Interviewer: The target is the SecY-interacting protein from Oceanospirillaceae: MTQSASTAQALDRFIDRVLEHQLQQAGRLPLIAFDTQWRSDCYQSEADAGTPTQWRPVRQADISDLFERIGLALEQPIHPDIVTFYSRYWSDPLPALHQSDRLTLLQLWNPEDGERLRSNLLGHALMKTRQKQPLTLFFATTEPDDMFISLNNNDGSVWLEAPGKKPLRKIADSLTAFLDALQPDTLQDQE

The starting nanobody, numbered sequentially along its chain, is: QVQLVESGGGLVQAGDSLRLSCAASGRMTGILALGWFRQAPGKERERVASISTASGSTDYADSVKGRFTISRDNAKRTLYLQMNTLKPEDTAVYYCAAKYFLFYDYWGQGTQVTVSS

Backbone model:
Amino acid sequence: MTQSASTAQALDRFIDRVLEHQLQQAGRLPLIAFDTQWRSDCYQSEADAGTPTQWRPVRQADISDLFERIGLALEQPIHPDIVTFYSRYWSDPLPALHQSDRLTLLQLWNPEDGERLRSNLLGHALMKTRQKQPLTLFFATTEPDDMFISLNNNDGSVWLEAPGKKPLRKIADSLTAFLDALQPDTLQDQE
Amino acid sequence: QVQLVESGGGLVQAGDSLRLSCAASGRMTGILALGWFRQAPGKERERVASISTASGSTDYADSVKGRFTISRDNAKRTLYLQMNTLKPEDTAVYYCAAKYFLFYDYWGQGTQVTVSS
């Protein structure tokens, strides 16, 4: 399983900006209802079910075989930038801005969320194969959510895509460059 | 996992209005969009309308623009589809659905809407 040191560092820098922005704008960490049946290390305290509870992105501690299994299913290794992007933190999705355009970075809340991601990545990859297009791996959605942002598995370039079409426009040379260009947006409380 | 339950379907006349409701319960964390889909006999399921959970931005299929309105009430965890000026072509089973990543993976059981001429 290959990871990317440059993308790990870029993601760490972005998460720092997210937390600094959140404390500047809201004065506290965001709240999400505590779900005793959907646990996450992101919760900053234990609480009764349904209680608004502070959360933050936190580093993943355990090694997962998720992307090894995805690579085996697709018969090619997954680009290290994508492996790093989804394997470094637990988090709710993160709003951000790229050149003033709003987007939402996808993340994994807990290990069980990883299986849902696997199913979606495999479904996307199957569609690319049927359309005889290069494999891309999504990692963000746009606002409105009719498009998404993906990484080309061959060269690591970052693209805007719409479902059922070939990639529309290259927006960065790498995931590292893309993440370093992001500005954080304020995390909203979730019920 | 999220559970979705549709209600409000029925038999109506062309030109009538009808409002569908979708009650959401269970796992709400991570939902990026909610949507209404429909499937007529012998046809593929199609997206009718969707709403972003982050911004509230909406999107509609061309066939329903100006006639249908999607909305949600976060406090009640309910998604609505207001259907005005109904046509026989709107006859279908209507489904509520949730998207966590790229695809709508979680679906209700559907509610039948039948529009007679």

Designer: All structures and effects on binding here are computed predictions, not measurements.

Interviewer: The binder's Phe103, in CDR3, lies against the target's helical Asn120, Gly123, His124 and Met127. What does leucine do in its place?

Designer: Predicted affinity is about the same, so the start remains the running best. Leucine makes no lasting contact, and the backbone hydrogen bonds from binder positions 102 and 103 to Asn120 disappear. The contacts don't explain why this is tolerated.

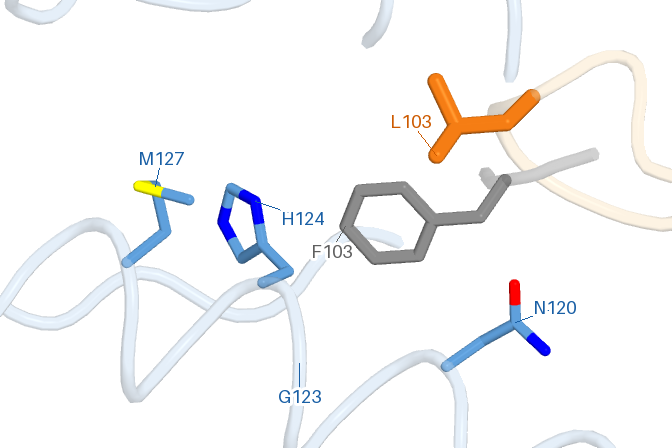
Leucine (orange) in place of Phe103 (gray), with target Asn120, Gly123, His124 and Met127 (blue). Only one of the repeated predictions is pictured each time, with dashes for its possible hydrogen bonds; only those that persist from model to model count as bonds in the text.

Interviewer: What about valine in place of Phe101, which nestles among target Leu106, Leu108, Asp113, Arg116, Leu117, Asn120 and Phe138?

Designer: Predicted affinity falls. Valine reaches only Leu106 and Phe138, and binder Lys99 loses its salt bridge to target Asp145. Valine is probably too small for this largely hydrophobic pocket.

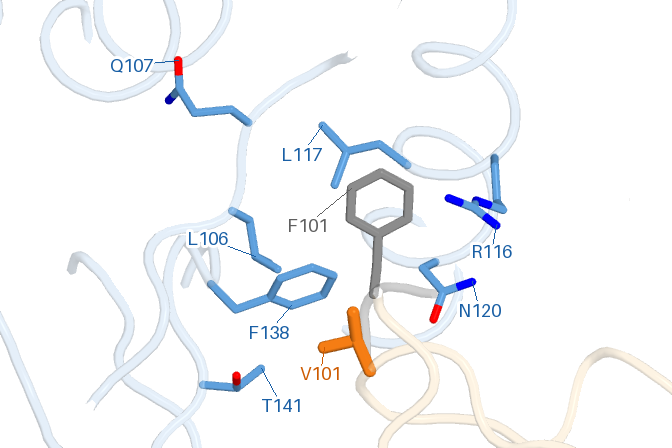
Valine in place of Phe101, with target Leu106, Leu117 and Phe138.

Interviewer: And asparagine in place of Ala33, a CDR1 residue that just grazes target Asp145?

Designer: Predicted affinity rises, making this mutant the running best. Asparagine rests against Asp145, so its longer, polar side chain may fill a gap beside that acidic loop.

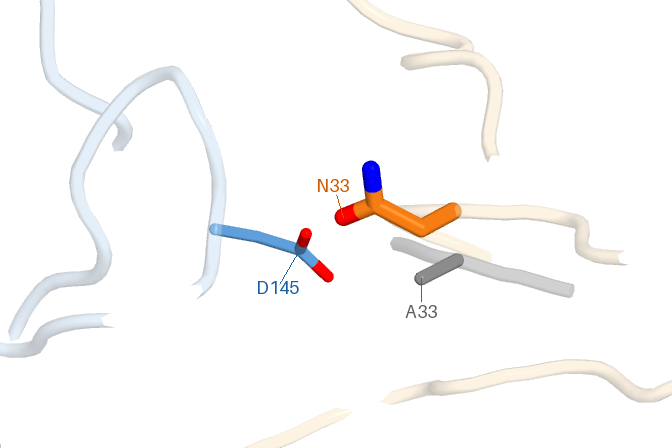
Asparagine in place of Ala33, with target Asp145.

Interviewer: Binder Thr29 touches the target's Ile32, Trp38 and Trp109. How does tryptophan fare there?

Designer: Predicted affinity is lower. The Trp109 contact goes, as do backbone hydrogen bonds from binder Gly30 and Thr53 to target Asp92 and Gln190. The bulky ring may displace the binder's loops.

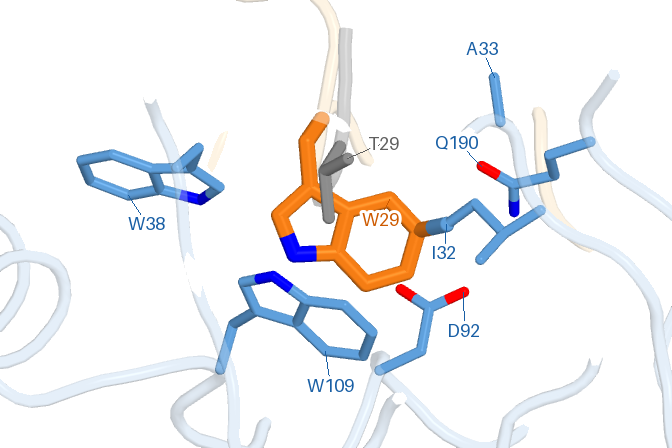
Tryptophan in place of Thr29, with target Ile32, Trp38 and Trp109.

Interviewer: In CDR2, what about leucine in place of Ser55, which hydrogen-bonds to target Glu143?

Designer: Predicted affinity hardly moves, so serine stays. Leucine trades that bond for packing against target Pro95, Arg102 and Glu143, perhaps an even exchange.

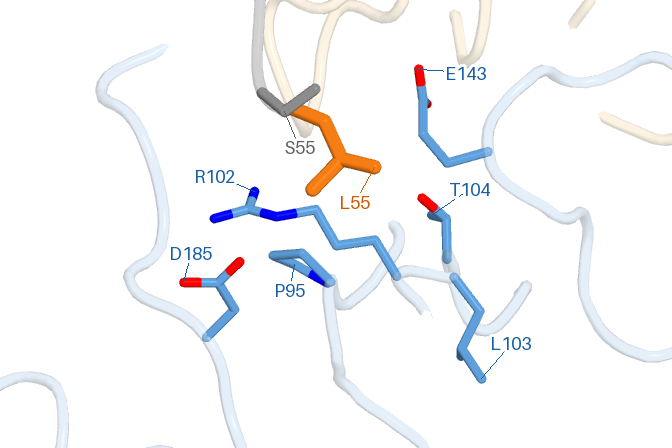
Leucine in place of Ser55, with target Pro95, Arg102 and Glu143.

Interviewer: Take lysine in place of Arg27 together with threonine in place of Ser55. The arginine touches target Trp38 and hydrogen-bonds to Gln37's backbone, while the serine bonds to Glu143.

Designer: Predicted affinity holds level, and neither edit is kept. Lysine retains Trp38 but loses Gln37, while threonine preserves the Glu143 bond. These conservative edits seem to do much the same jobs.

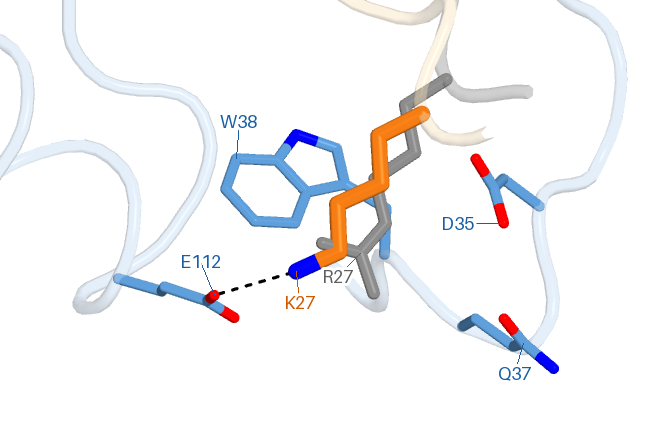
Lysine in place of Arg27, with target Gln37 and Trp38.

Interviewer: What happens with leucine in place of Tyr100, which leans on target Arg116?

Designer: There is little change in predicted affinity, and tyrosine stays. Leucine also lies against Arg116, suggesting that this contact needs no aromatic ring.

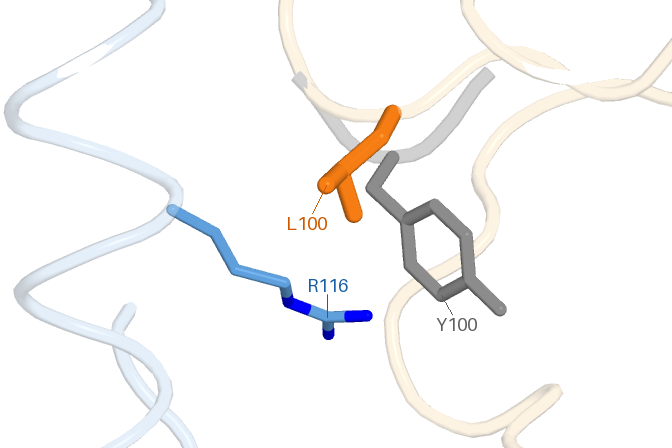
Leucine in place of Tyr100, with target Arg116.

Interviewer: Consider asparagine in place of Ala54 plus alanine in place of Ser55. Ala54 skims target Pro95, Thr104, Gln188 and Gln190, and Ser55 has its Glu143 bond.

Designer: Predicted affinity is higher, and both edits join the running best. Asn54 settles against Pro95, Ala55 gives up the hydrogen bond, and binder Phe103 regains contact with target His124. Better packing may be responsible, but neither edit can be credited alone.

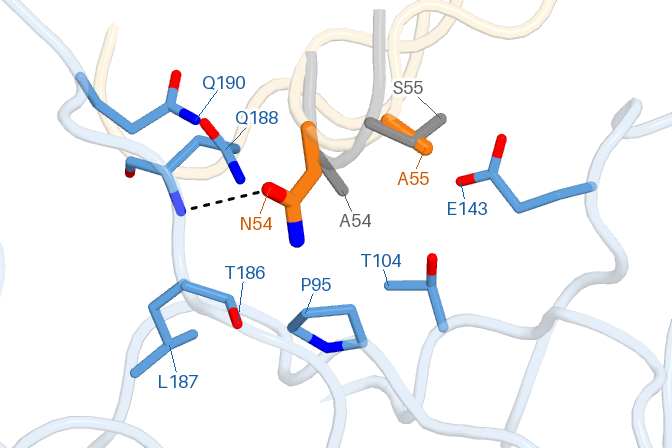
Asparagine and alanine in place of Ala54 and Ser55, with target Pro95 and Glu143.

Interviewer: What if alanine returns in place of Asn33, which rests on target Asp145?

Designer: Predicted affinity is essentially unchanged, so Asn33 remains. Alanine now packs against Asp145 too, and binder Asn54 and Lys99 gain hydrogen bonds. Asparagine's earlier advantage apparently depends on its surroundings.

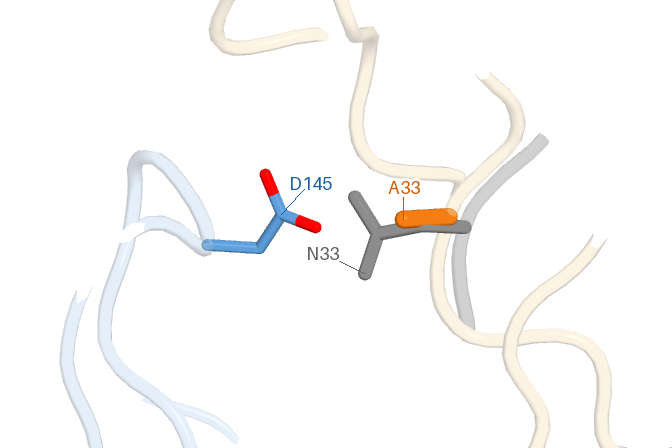
Alanine in place of Asn33, with target Asp145.

Interviewer: On this running best, what about leucine in place of Phe103, whose ring spans target Asn120, Gly123, His124 and Met127?

Designer: This time predicted affinity falls. Leucine holds on to Asn120 alone. The ring's wider coverage of the helix may matter here, though the contacts don't explain why the starting design could spare it.

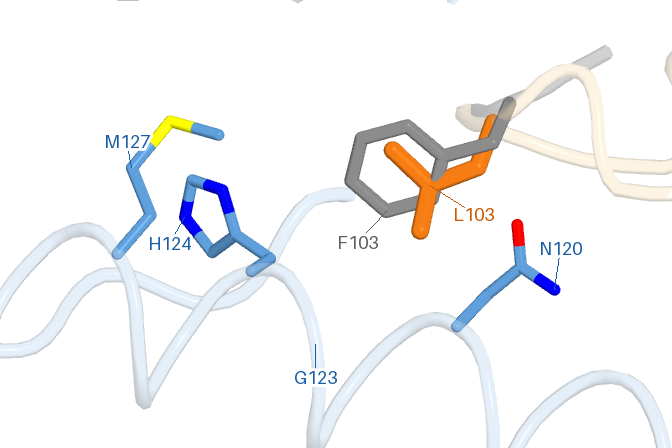
Leucine in place of Phe103, with target Asn120, Gly123, His124 and Met127.

Interviewer: And isoleucine in place of the binder's Leu32, which touches target Pro93 and Leu106?

Designer: Predicted affinity rises, and the edit enters the running best. Isoleucine keeps both contacts and adds target Thr141. Branching nearer the backbone probably suits this surface.

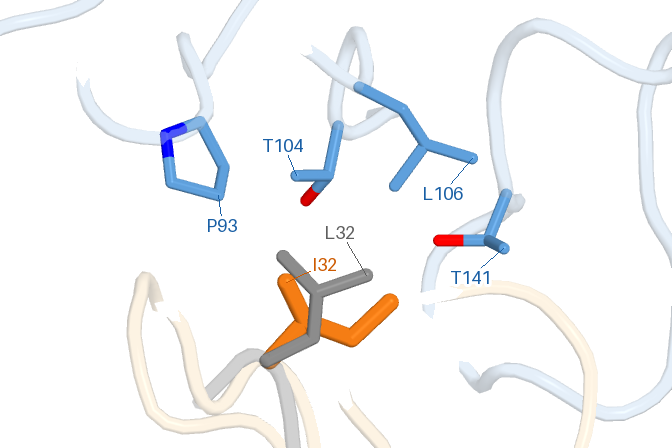
Isoleucine in place of Leu32, with target Pro93, Leu106 and Thr141.

Interviewer: How about isoleucine in place of Phe101, in the pocket lined by target Leu106, Leu108, Leu117 and Phe138?

Designer: Predicted affinity falls sharply. Isoleucine touches only target Leu117, Asn120 and Phe138, and binder Leu102 and Phe103 lose their backbone bonds to Asn120. Like valine, it seems unable to fill the ring's space.

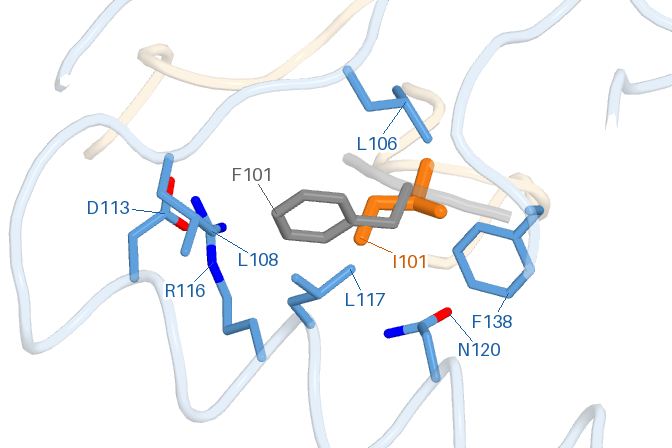
Isoleucine in place of Phe101, with target Leu106, Leu117, Asn120 and Phe138.

Interviewer: Binder Asn54 sits against target Pro95. What does phenylalanine do in its place?

Designer: It leaves predicted affinity about level and isn't kept. The ring contacts target Pro93 and Thr104 instead, possibly swapping one patch for an equivalent one.

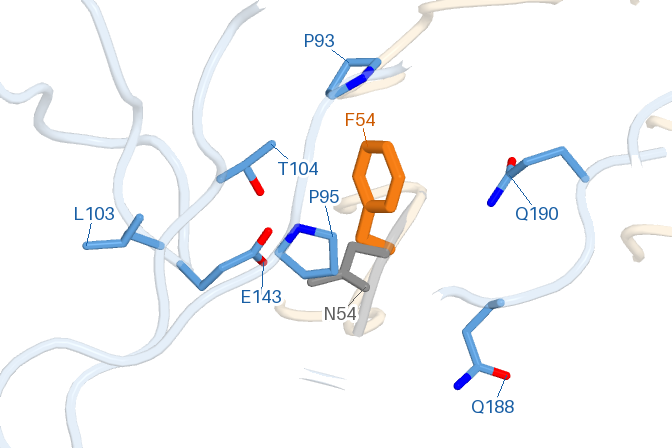
Phenylalanine in place of Asn54, with target Pro93, Pro95 and Thr104.

Interviewer: What about lysine in place of Asn33, against target Asp145?

Designer: Predicted affinity is similar, so asparagine stays. Lysine hydrogen-bonds to the target loop's backbone and forms a salt bridge with its Asp146, but binder Lys99 and Tyr104 lose their links to Asp145. Gains and losses may cancel.

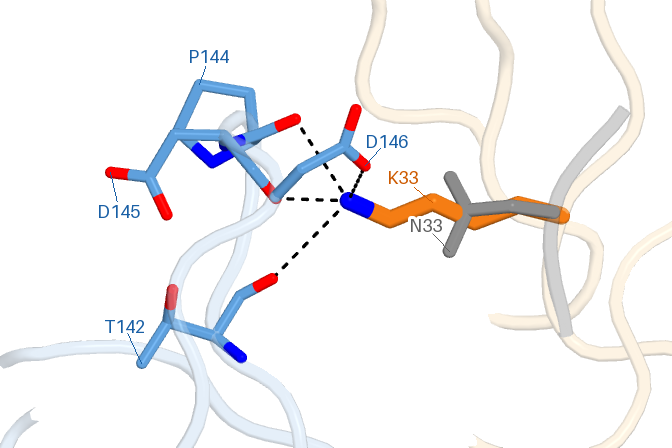
Lysine in place of Asn33, with target Thr142, Pro144, Asp145 and Asp146.

Interviewer: And lysine in place of Ala55, which only brushes target Arg102 and Glu143?

Designer: Predicted affinity barely shifts, and alanine remains. Lysine gains hydrogen bonds and a salt bridge to target Asp185, but repulsion from nearby Arg102 may offset them.

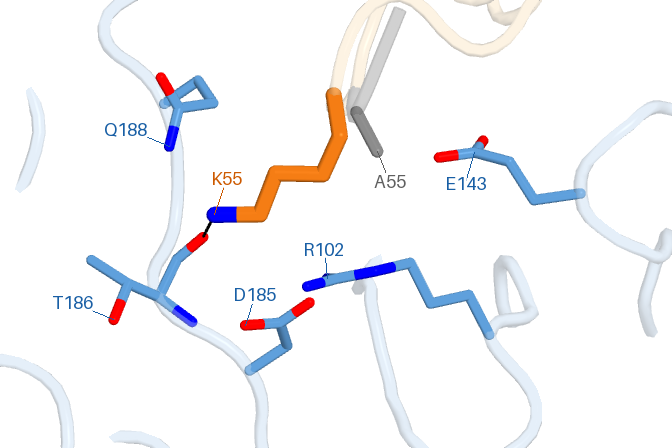
Lysine in place of Ala55, with target Arg102, Glu143 and Asp185.

Interviewer: Back at the contact with target Asp145, what does aspartate do in place of Asn33?

Designer: Predicted affinity is far lower. Aspartate finds no stable contact, and binder Ile32 loses target Thr141. The acidic loop probably repels it, which fits the tolerance for alanine, asparagine and lysine here.

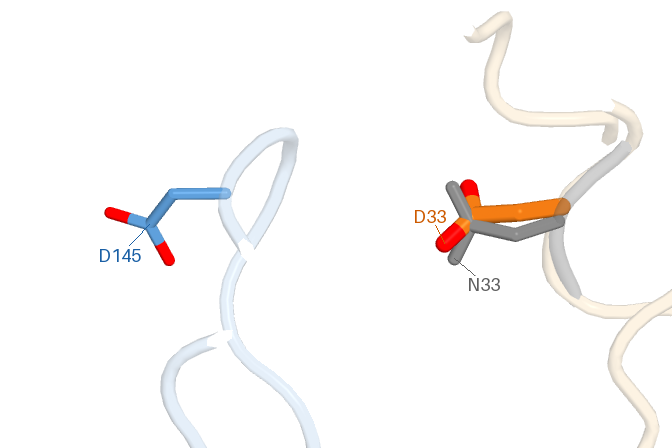
Aspartate in place of Asn33, with target Asp145.

Interviewer: What about lysine in place of Asp105, which hydrogen-bonds to target Asn120?

Designer: Predicted affinity falls steeply. Lysine scarcely reaches Asn120, binder Leu102 loses its backbone bond to that residue, and binder Phe101 loses target Leu108 and Asp113. Aspartate, a hydrogen-bond acceptor, likely helps hold CDR3 in position.

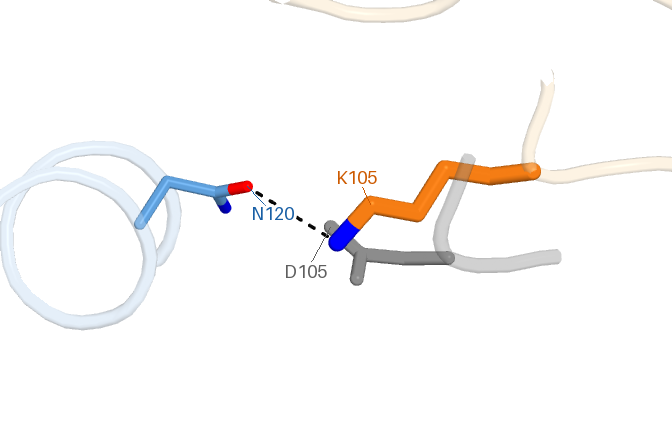
Lysine in place of Asp105, with target Asn120.

Interviewer: Which design is best overall?

Designer: The nanobody carrying Ile32, Asn33, Asn54 and Ala55, with predicted affinity far higher than the start's: QVQLVESGGGLVQAGDSLRLSCAASGRMTGIINLGWFRQAPGKERERVASISTNAGSTDYADSVKGRFTISRDNAKRTLYLQMNTLKPEDTAVYYCAAKYFLFYDYWGQGTQVTVSS

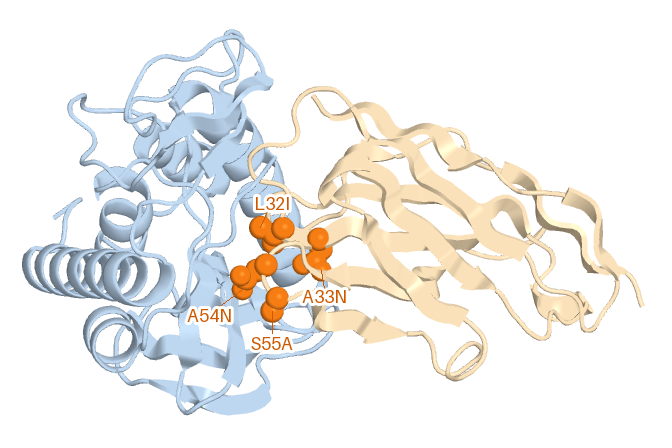
The final complex, with the target pale blue, the binder pale orange and side chains changed from the start as orange spheres.

Interviewer: What does this target want from a binder?

Designer: The predictions favor a CDR3 with Phe101 filling the hydrophobic pocket, Phe103 covering the helix, and Asp105 joining the backbone of positions 102 and 103 in bonding to target Asn120. In CDR1, they favor isoleucine at 32 and a neutral or positive residue at 33. CDR2 is more permissive: Asn54 with Ala55 is favored, but larger side chains are tolerated at either position.

They argue against smaller branched residues at binder position 101, tryptophan at 29, aspartate at 33 and lysine at 105. Leucine at 103 is a risk that depends on the rest of the design.